Mutational analysis of a nanobody designed against Treponema purine nucleoside phosphorylase

The target was purine nucleoside phosphorylase from Treponema.

Target sequence: MKSGSVLYGQFTENNDSPVWGMTLRNAGSMRFRWNEVNENRQSFLSELCGRDRKIAQVELYHSKEVVFVNEASECDGIKADGILTSNRSIIPVVTVADCMPIYMYDPVSGVAGMLHSGWKGTGIVENALSLAAEKCGSKPENFRIVLGPHIHDCCYNVDEQRASYFADNFTPDCIKIISPGQYALSLAAANIAVLKRCGVPDRNICIRPECTCCNDKFGSFRRETAPFASLPPEEKAGKFTVQAAFIKF

Starting nanobody (numbered sequentially, not by an antibody scheme): QVQLVESGGGSVQAGGSLRLSCAASGSRFFLALMAWFRQAPGKGREGVAVIVKGTSYADAVKGRFTISQDNAKNTLYLQMNSLKPEDTAMYYCAANDYWYDGTDLFSEDEYAYWGQGTQVTVSS

The predicted pose of the binder on its target:
Amino acid sequence: MKSGSVLYGQFTENNDSPVWGMTLRNAGSMRFRWNEVNENRQSFLSELCGRDRKIAQVELYHSKEVVFVNEASECDGIKADGILTSNRSIIPVVTVADCMPIYMYDPVSGVAGMLHSGWKGTGIVENALSLAAEKCGSKPENFRIVLGPHIHDCCYNVDEQRASYFADNFTPDCIKIISPGQYALSLAAANIAVLKRCGVPDRNICIRPECTCCNDKFGSFRRETAPFASLPPEEKAGKFTVQAAFIKF
Amino acid sequence: QVQLVESGGGSVQAGGSLRLSCAASGSRFFLALMAWFRQAPGKGREGVAVIVKGTSYADAVKGRFTISQDNAKNTLYLQMNSLKPEDTAMYYCAANDYWYDGTDLFSEDEYAYWGQGTQVTVSS
Repeated sequence: MKSGSVLYGQFTENNDSPVWGMTLRNAGSMRFRWNEVNENRQSFLSELCGRDRKIAQVELYHSKEVVFVNEASECDGIKADGILTSNRSIIPVVTVADCMPIYMYDPVSGVAGMLHSGWKGTGIVENALSLAAEKCGSKPENFRIVLGPHIHDCCYNVDEQRASYFADNFTPDCIKIISPGQYALSLAAANIAVLKRCGVPDRNICIRPECTCCNDKFGSFRRETAPFASLPPEEKAGKFTVQAAFIKF
Repeated sequence: QVQLVESGGGSVQAGGSLRLSCAASGSRFFLALMAWFRQAPGKGREGVAVIVKGTSYADAVKGRFTISQDNAKNTLYLQMNSLKPEDTAMYYCAANDYWYDGTDLFSEDEYAYWGQGTQVTVSS
């Protein structure tokens, strides 16, 4: 691994608490598709898991779908936007580029969850909490939540249709008017509204302050593709850096 | 707002011991990275000991100083044994709720929060 290429934090004060992690722009792109080879990602993940751990990964499709796995191979070929596990030998990994990585850990049940949340996936935390309760008897009040680095409302402008959708379905407080027809959207405020409705205490929710668009230590779809705004979406795939977000026991 | 408050400094003769404490308050997040720095008269501030998932020490203090935490009380400690006159310095507690992999954690630049310092004076 390149020095200074991964940001880490910890959920609780206990020594056996997992760490949450996110690769930075200088780690190179972590893009993942089941039908593609990404040698940079493969090299990073091989070092991350070593001999004793396995990578659980899914191809994202901007849904609210979450899977619970006991073994990493249960993710093979799966498209979803979140991975739950209580197996301490598994490193669940999702990819982000401006979308929000949501890190979840319940020290009581031992369940960890690695989620991807863009605008379409806002509310995925409700599905994750329901699945953890179903599979492990986990209770929302015991979860520790980290809303990782993402595009913040300082940079995330949306149109009136998307602003209305968020105000109506989550909270008016996640939307600010910038100018006629342009609105700032806080993905964090929307997801926090859902978390609180689900019973996660405010004191258990940590919001990372880093805006991936403003802070060039991070890869950013919006910032890095801005010079290529005229290109078709598929031609933009090589123009920005995708980050890996993960939880490691 | 995060506050770090050092205590336990004082004067001691060479060969003696002191235990420094750093009380942390006001953080919403676990302060996973903590360290002691020191600044001797006329010198720059230098890292002494670091704790994050494990411990690391500057060469000048290895075997004599021990860093530890009581996470239940949000308190960092530095046990200083076999003190020497060259250990005379203002000692600072430093912390962060995140860290970067593979960087120099003895660098001041890795720490967001700092205490006011506690003076340690070791006489011959």

All structures and outcomes described here were computed predictions rather than measurements.

Trial 1 introduced F30L in CDR1 and D101L in CDR3 of the nanobody. In this variant, predicted recognition of the target was far poorer than in the starting design. L30 lay against target Q10, T12 and E13, as F30 had. L101 kept the aspartate's main-chain hydrogen bonds with target G4 and V6 and its packing on V6 and Y8, and also reached M1. These largely preserved contacts did not explain the decline, and neither mutation was kept.

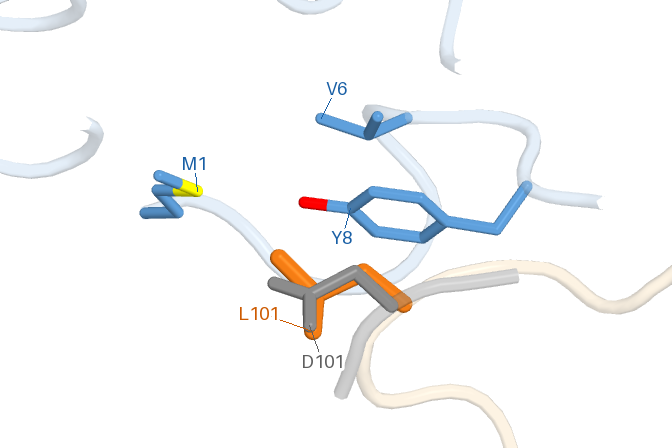
D101L beside target M1, V6 and Y8, with the old side chain in gray, the new one in orange and target residues in blue. The close-ups each come from a single predicted structure, whose polar contacts are dashed; only those that persist from model to model count as bonds in the text.

Trial 2 combined W99R and T103L in CDR3. Once they were introduced, the modelled interaction weakened greatly, and both were discarded. W99 had shared a backbone hydrogen bond with target Y8 and rested against Y8, G9 and V19, whereas T103 had only grazed target S3 and G4. The variant could not be placed reliably on the target. Exchanging a broad aromatic ring for a flexible, charged side chain was a plausible cause, although T103L may have contributed.

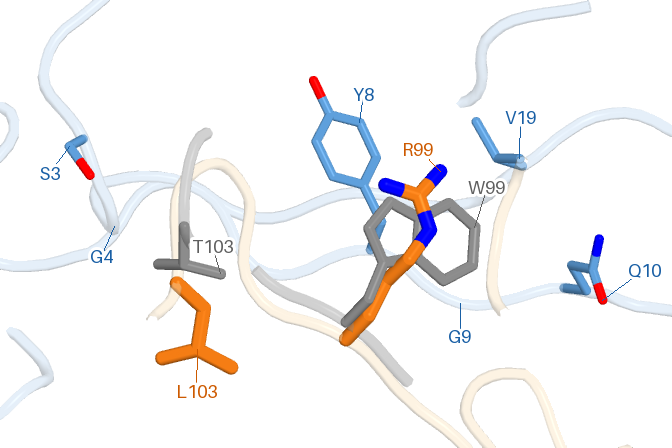
W99R and T103L with target S3, G4, Y8, G9, Q10 and V19.

Trial 3 paired K53R in CDR2 with Y98F in CDR3. Upon these mutations, the complex was predicted to form more readily, and the variant became the running best. K53 had hydrogen-bonded to the backbone of target N15. R53 instead bonded to Q10 and the backbone of S17, while staying against V19, as suits a guanidinium group able to donate hydrogen bonds in several directions. F98 retained the tyrosine's packing on target L7; its contact with R208 was absent here but returned in later models. The contributions of the two mutations could not be separated.

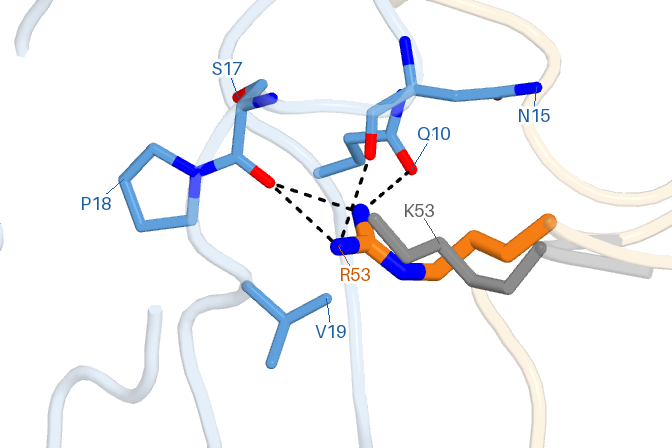
K53R with target Q10, N15, S17, P18 and V19.

Trial 4 made the single CDR1 mutation F30P. Predicted recognition of the target was better, and the proline was carried forward. P30 maintained the contacts of F30 with target Q10, T12 and E13 and added F11, while nanobody A32 and W99 both gained packing on target Q10. The compact, conformationally restricted proline may have shaped CDR1 to fit this target loop more closely.

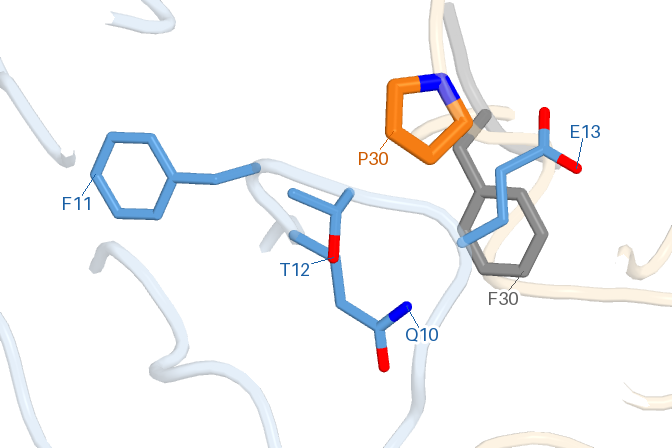
F30P with target Q10, F11, T12 and E13.

Trial 5 tested W99Y and D101E in CDR3. With both in place, the computed interaction weakened, so the running best stood. Y99 preserved the backbone hydrogen bond and packing with target Y8 but no longer reached G9, Q10 or V19, and nanobody R53 lost its hydrogen bond to target Q10. E101 kept the main-chain bonds to target G4 and V6 and lay against M1, V6 and Y8. The losses suggested that tyrosine was too small to replace tryptophan, though its effect was not isolated.

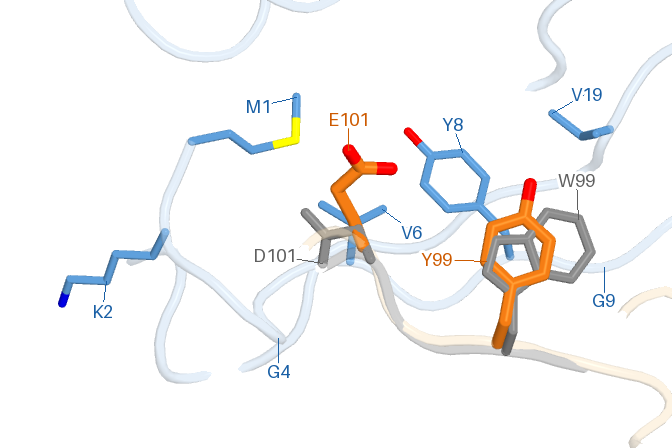
W99Y and D101E with target M1, G4, V6, Y8, G9 and V19.

Trial 6 combined the reversion F98Y with G102A, both in CDR3. The complex was predicted to form far less readily, and neither mutation was retained. F98 had packed against target L7 and R208, and the backbone of G102 had hydrogen-bonded to target S3. No dependable binding geometry emerged for the variant. Because the starting design had accommodated Y98, suspicion fell on G102A, whose added methyl group might have crowded the loop or disfavored a conformation open to glycine.

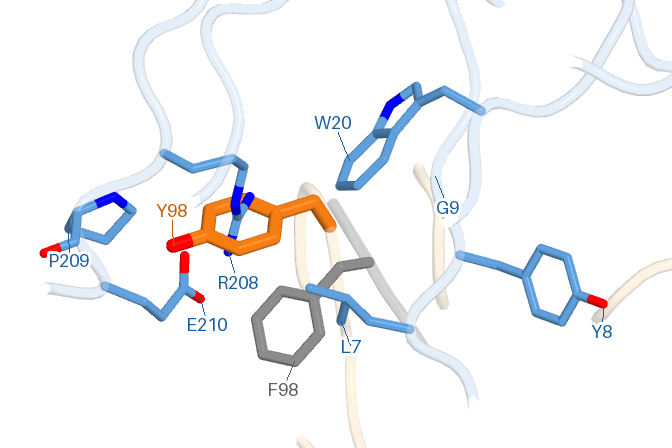
F98Y, with the variant superimposed on the earlier design's pose, beside target L7, Y8, G9, W20 and R208.

Trial 7 introduced Y100T and D101L in CDR3. In this variant, modelled recognition was much poorer, and the running best was unchanged. The Y100 ring had lain against target L7 and L24, whereas the short threonine met only G4. L101 made the same contacts as in trial 1, and nanobody F29 gained packing on target R144, I145 and V146. Uncovering the leucines probably cost hydrophobic contact, but D101L had also appeared in an earlier steep decline and could have shared responsibility.

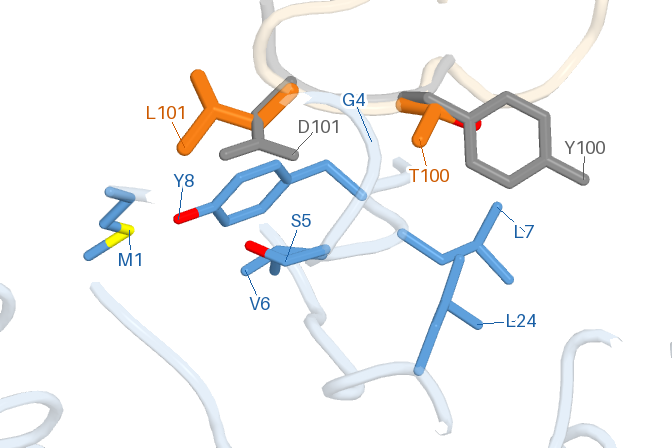
Y100T and D101L with target M1, G4, V6, L7, Y8 and L24.

Trial 8 examined D97F alone in CDR3. Once it was introduced, the predicted interaction weakened, and the aspartate was kept. D97 had formed a salt bridge with target R208, while F97 made only glancing contact with G9, Q10 and R208. The mutation appeared to give up a complementary charge without gaining useful packing.

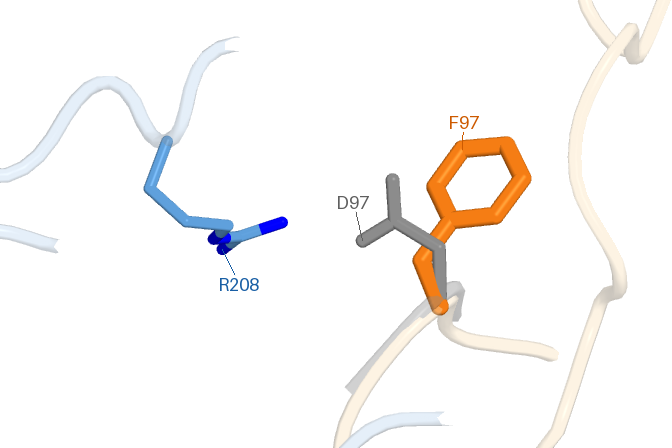
D97F with target R208.

Trial 9 paired F29H in CDR1 with D101S in CDR3. Upon these mutations, the complex was computed to form more readily, and both entered the running best. H29 rested on target C206, as F29 had. S101 preserved the main-chain bonds with target G4 and V6, packed against V6 and Y8, and added hydrogen bonds to the backbone of S5 and V6. A small hydroxyl side chain seemed well suited to this stretch of target backbone, although F29H may also have helped.

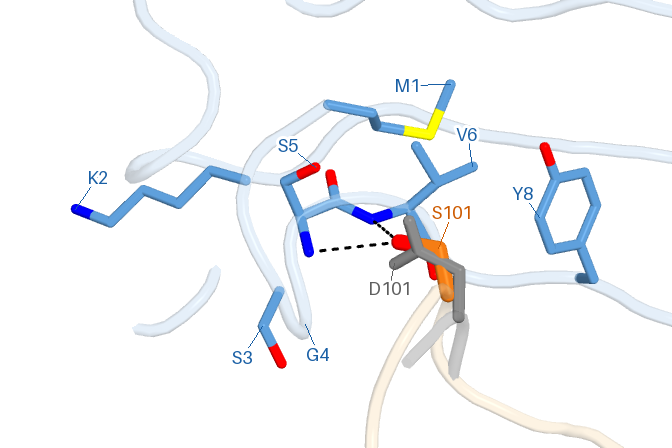
D101S with target M1, K2, S3, G4, S5, V6 and Y8.

Trial 10 made the CDR1 mutations R28L and L31D. Predicted recognition of the target was far poorer, and both were dropped. R28 had formed a salt bridge with target D202 and hydrogen bonds to the backbone of D202 and I205, while L31 had made no consistent contact. The variant's position on the target was too uncertain to interpret. Removing a positive charge and adding a negative one nearby may have been unfavorable close to target D202, or L31D may have disturbed the shape of CDR1.

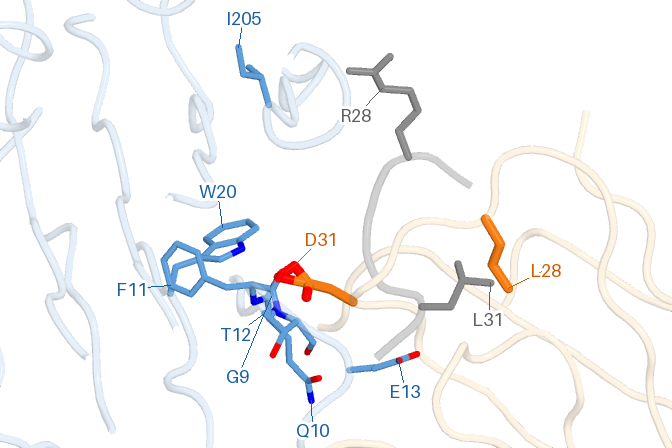
R28L and L31D with target G9, Q10, F11, T12, E13, W20 and I205.

Trial 11 tested R53F in CDR2 with Y100W in CDR3. Once these were introduced, the modelled interaction weakened sharply, and neither was adopted. No reliable arrangement of the complex was found. Phenylalanine could not have supplied the hydrogen bonds of R53 to target Q10 and S17, and tryptophan may have been too bulky where Y100 met target L7 and L24. Either change, or both, could have caused the decline.

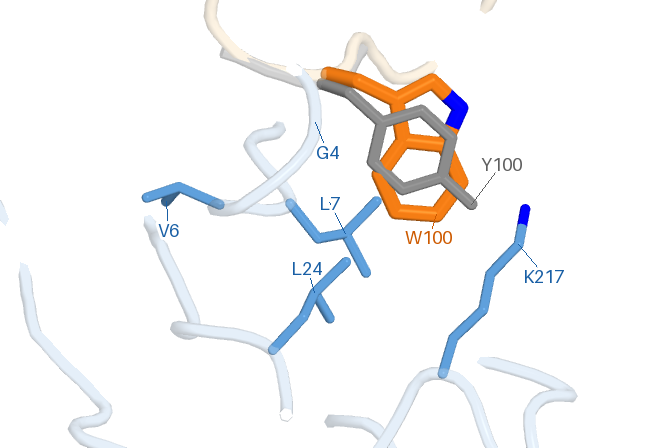
Y100W with target G4, V6, L7, L24 and K217.

Trial 12 combined D97F with the reversion S101D in CDR3. The complex was predicted to form much less readily, and the running best stood. F97 again gave up the salt bridge to target R208, merely brushing that residue and G9. D101 kept the serine's contacts and added a hydrogen bond to the backbone of target G4. The decline was larger than for D97F alone in trial 8, hinting that serine was preferable at 101, but the backgrounds differed and the contacts did not account for the gap.

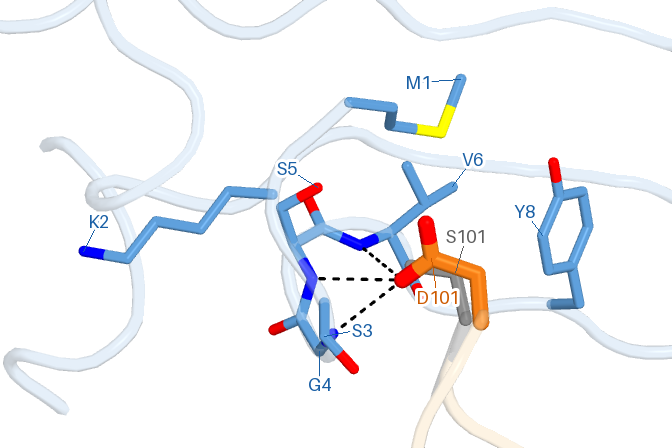
S101D with target M1, K2, S3, G4, S5, V6 and Y8.

Trial 13 made the single CDR1 mutation R28K. In this variant, predicted recognition was essentially intact, and with no clear gain the running best retained arginine. K28 lost the salt bridge to target D202 and the hydrogen bonds to the backbone of D202 and I205, and only skimmed C206. Those polar contacts therefore seemed dispensable, at least while the positive charge remained, and their loss alone was unlikely to explain trial 10.

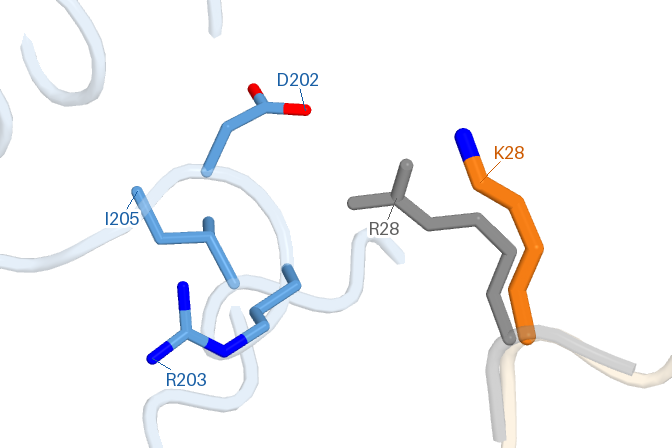
R28K with target D202, R203 and I205.

Trial 14 introduced Y100E and T103G in CDR3. With these in place, the computed interaction weakened greatly, and both were discarded. E100 exchanged the tyrosine's packing on target L7 and L24 for a salt bridge with K217, and nanobody Q69 gained a hydrogen bond to target N15. G103, like T103, scarcely met target S3 and G4. The new polar contacts apparently did not make up for the lost hydrophobic packing, although glycine may also have loosened the loop.

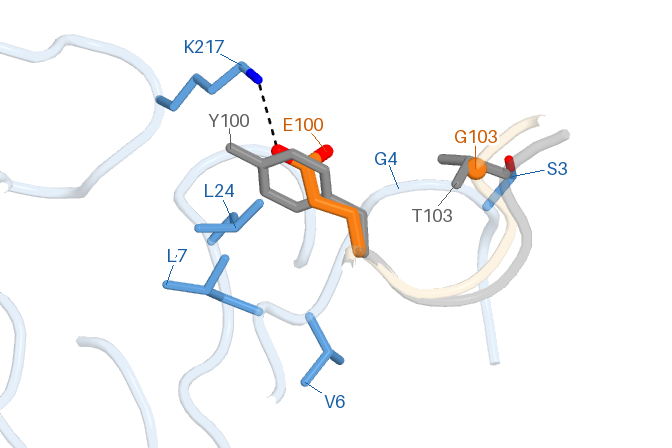
Y100E and T103G with target S3, G4, V6, L7, L24 and K217.

The best design overall came from trial 9 and carried F29H, P at position 30 from F30P, K53R, Y98F and D101S. It was predicted to be far better than the starting nanobody, and its interface was modelled with confidence.

Final nanobody: QVQLVESGGGSVQAGGSLRLSCAASGSRHPLALMAWFRQAPGKGREGVAVIVRGTSYADAVKGRFTISQDNAKNTLYLQMNSLKPEDTAMYYCAANDFWYSGTDLFSEDEYAYWGQGTQVTVSS

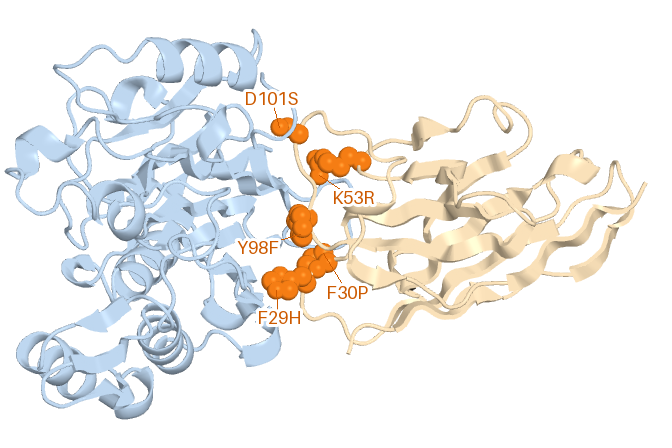
The whole final complex, with the target in pale blue, the nanobody in pale orange and side chains that differ from the start as orange spheres.

Taken together, the predictions favored a CDR3 that ran along the target's N-terminal segment, with the backbone of nanobody positions 99, 101 and 102 hydrogen-bonded to target S3, G4, V6 and Y8. The preferred side chains were an acidic D97 opposite target R208, an aromatic F98 against L7 and R208, a broad W99 across Y8, G9, Q10 and V19, and Y100 over L7 and L24, followed by a small, polar S101 and glycine at 102. Outside CDR3, they favored proline at 30 against the target loop from Q10 to E13, and a hydrogen-bond-donating arginine at 53 beside target Q10 and S17. Nanobody position 29 placed a ring on target C206, and position 28 accepted either arginine or lysine.

The predictions argued most directly against replacing nanobody D97 with a hydrophobic ring. On the less certain evidence of paired mutations, they also disfavored replacing W99, Y100 or G102, placing leucine or glutamate at 101, putting phenylalanine at 53, and making CDR1 more negative around positions 28 and 31.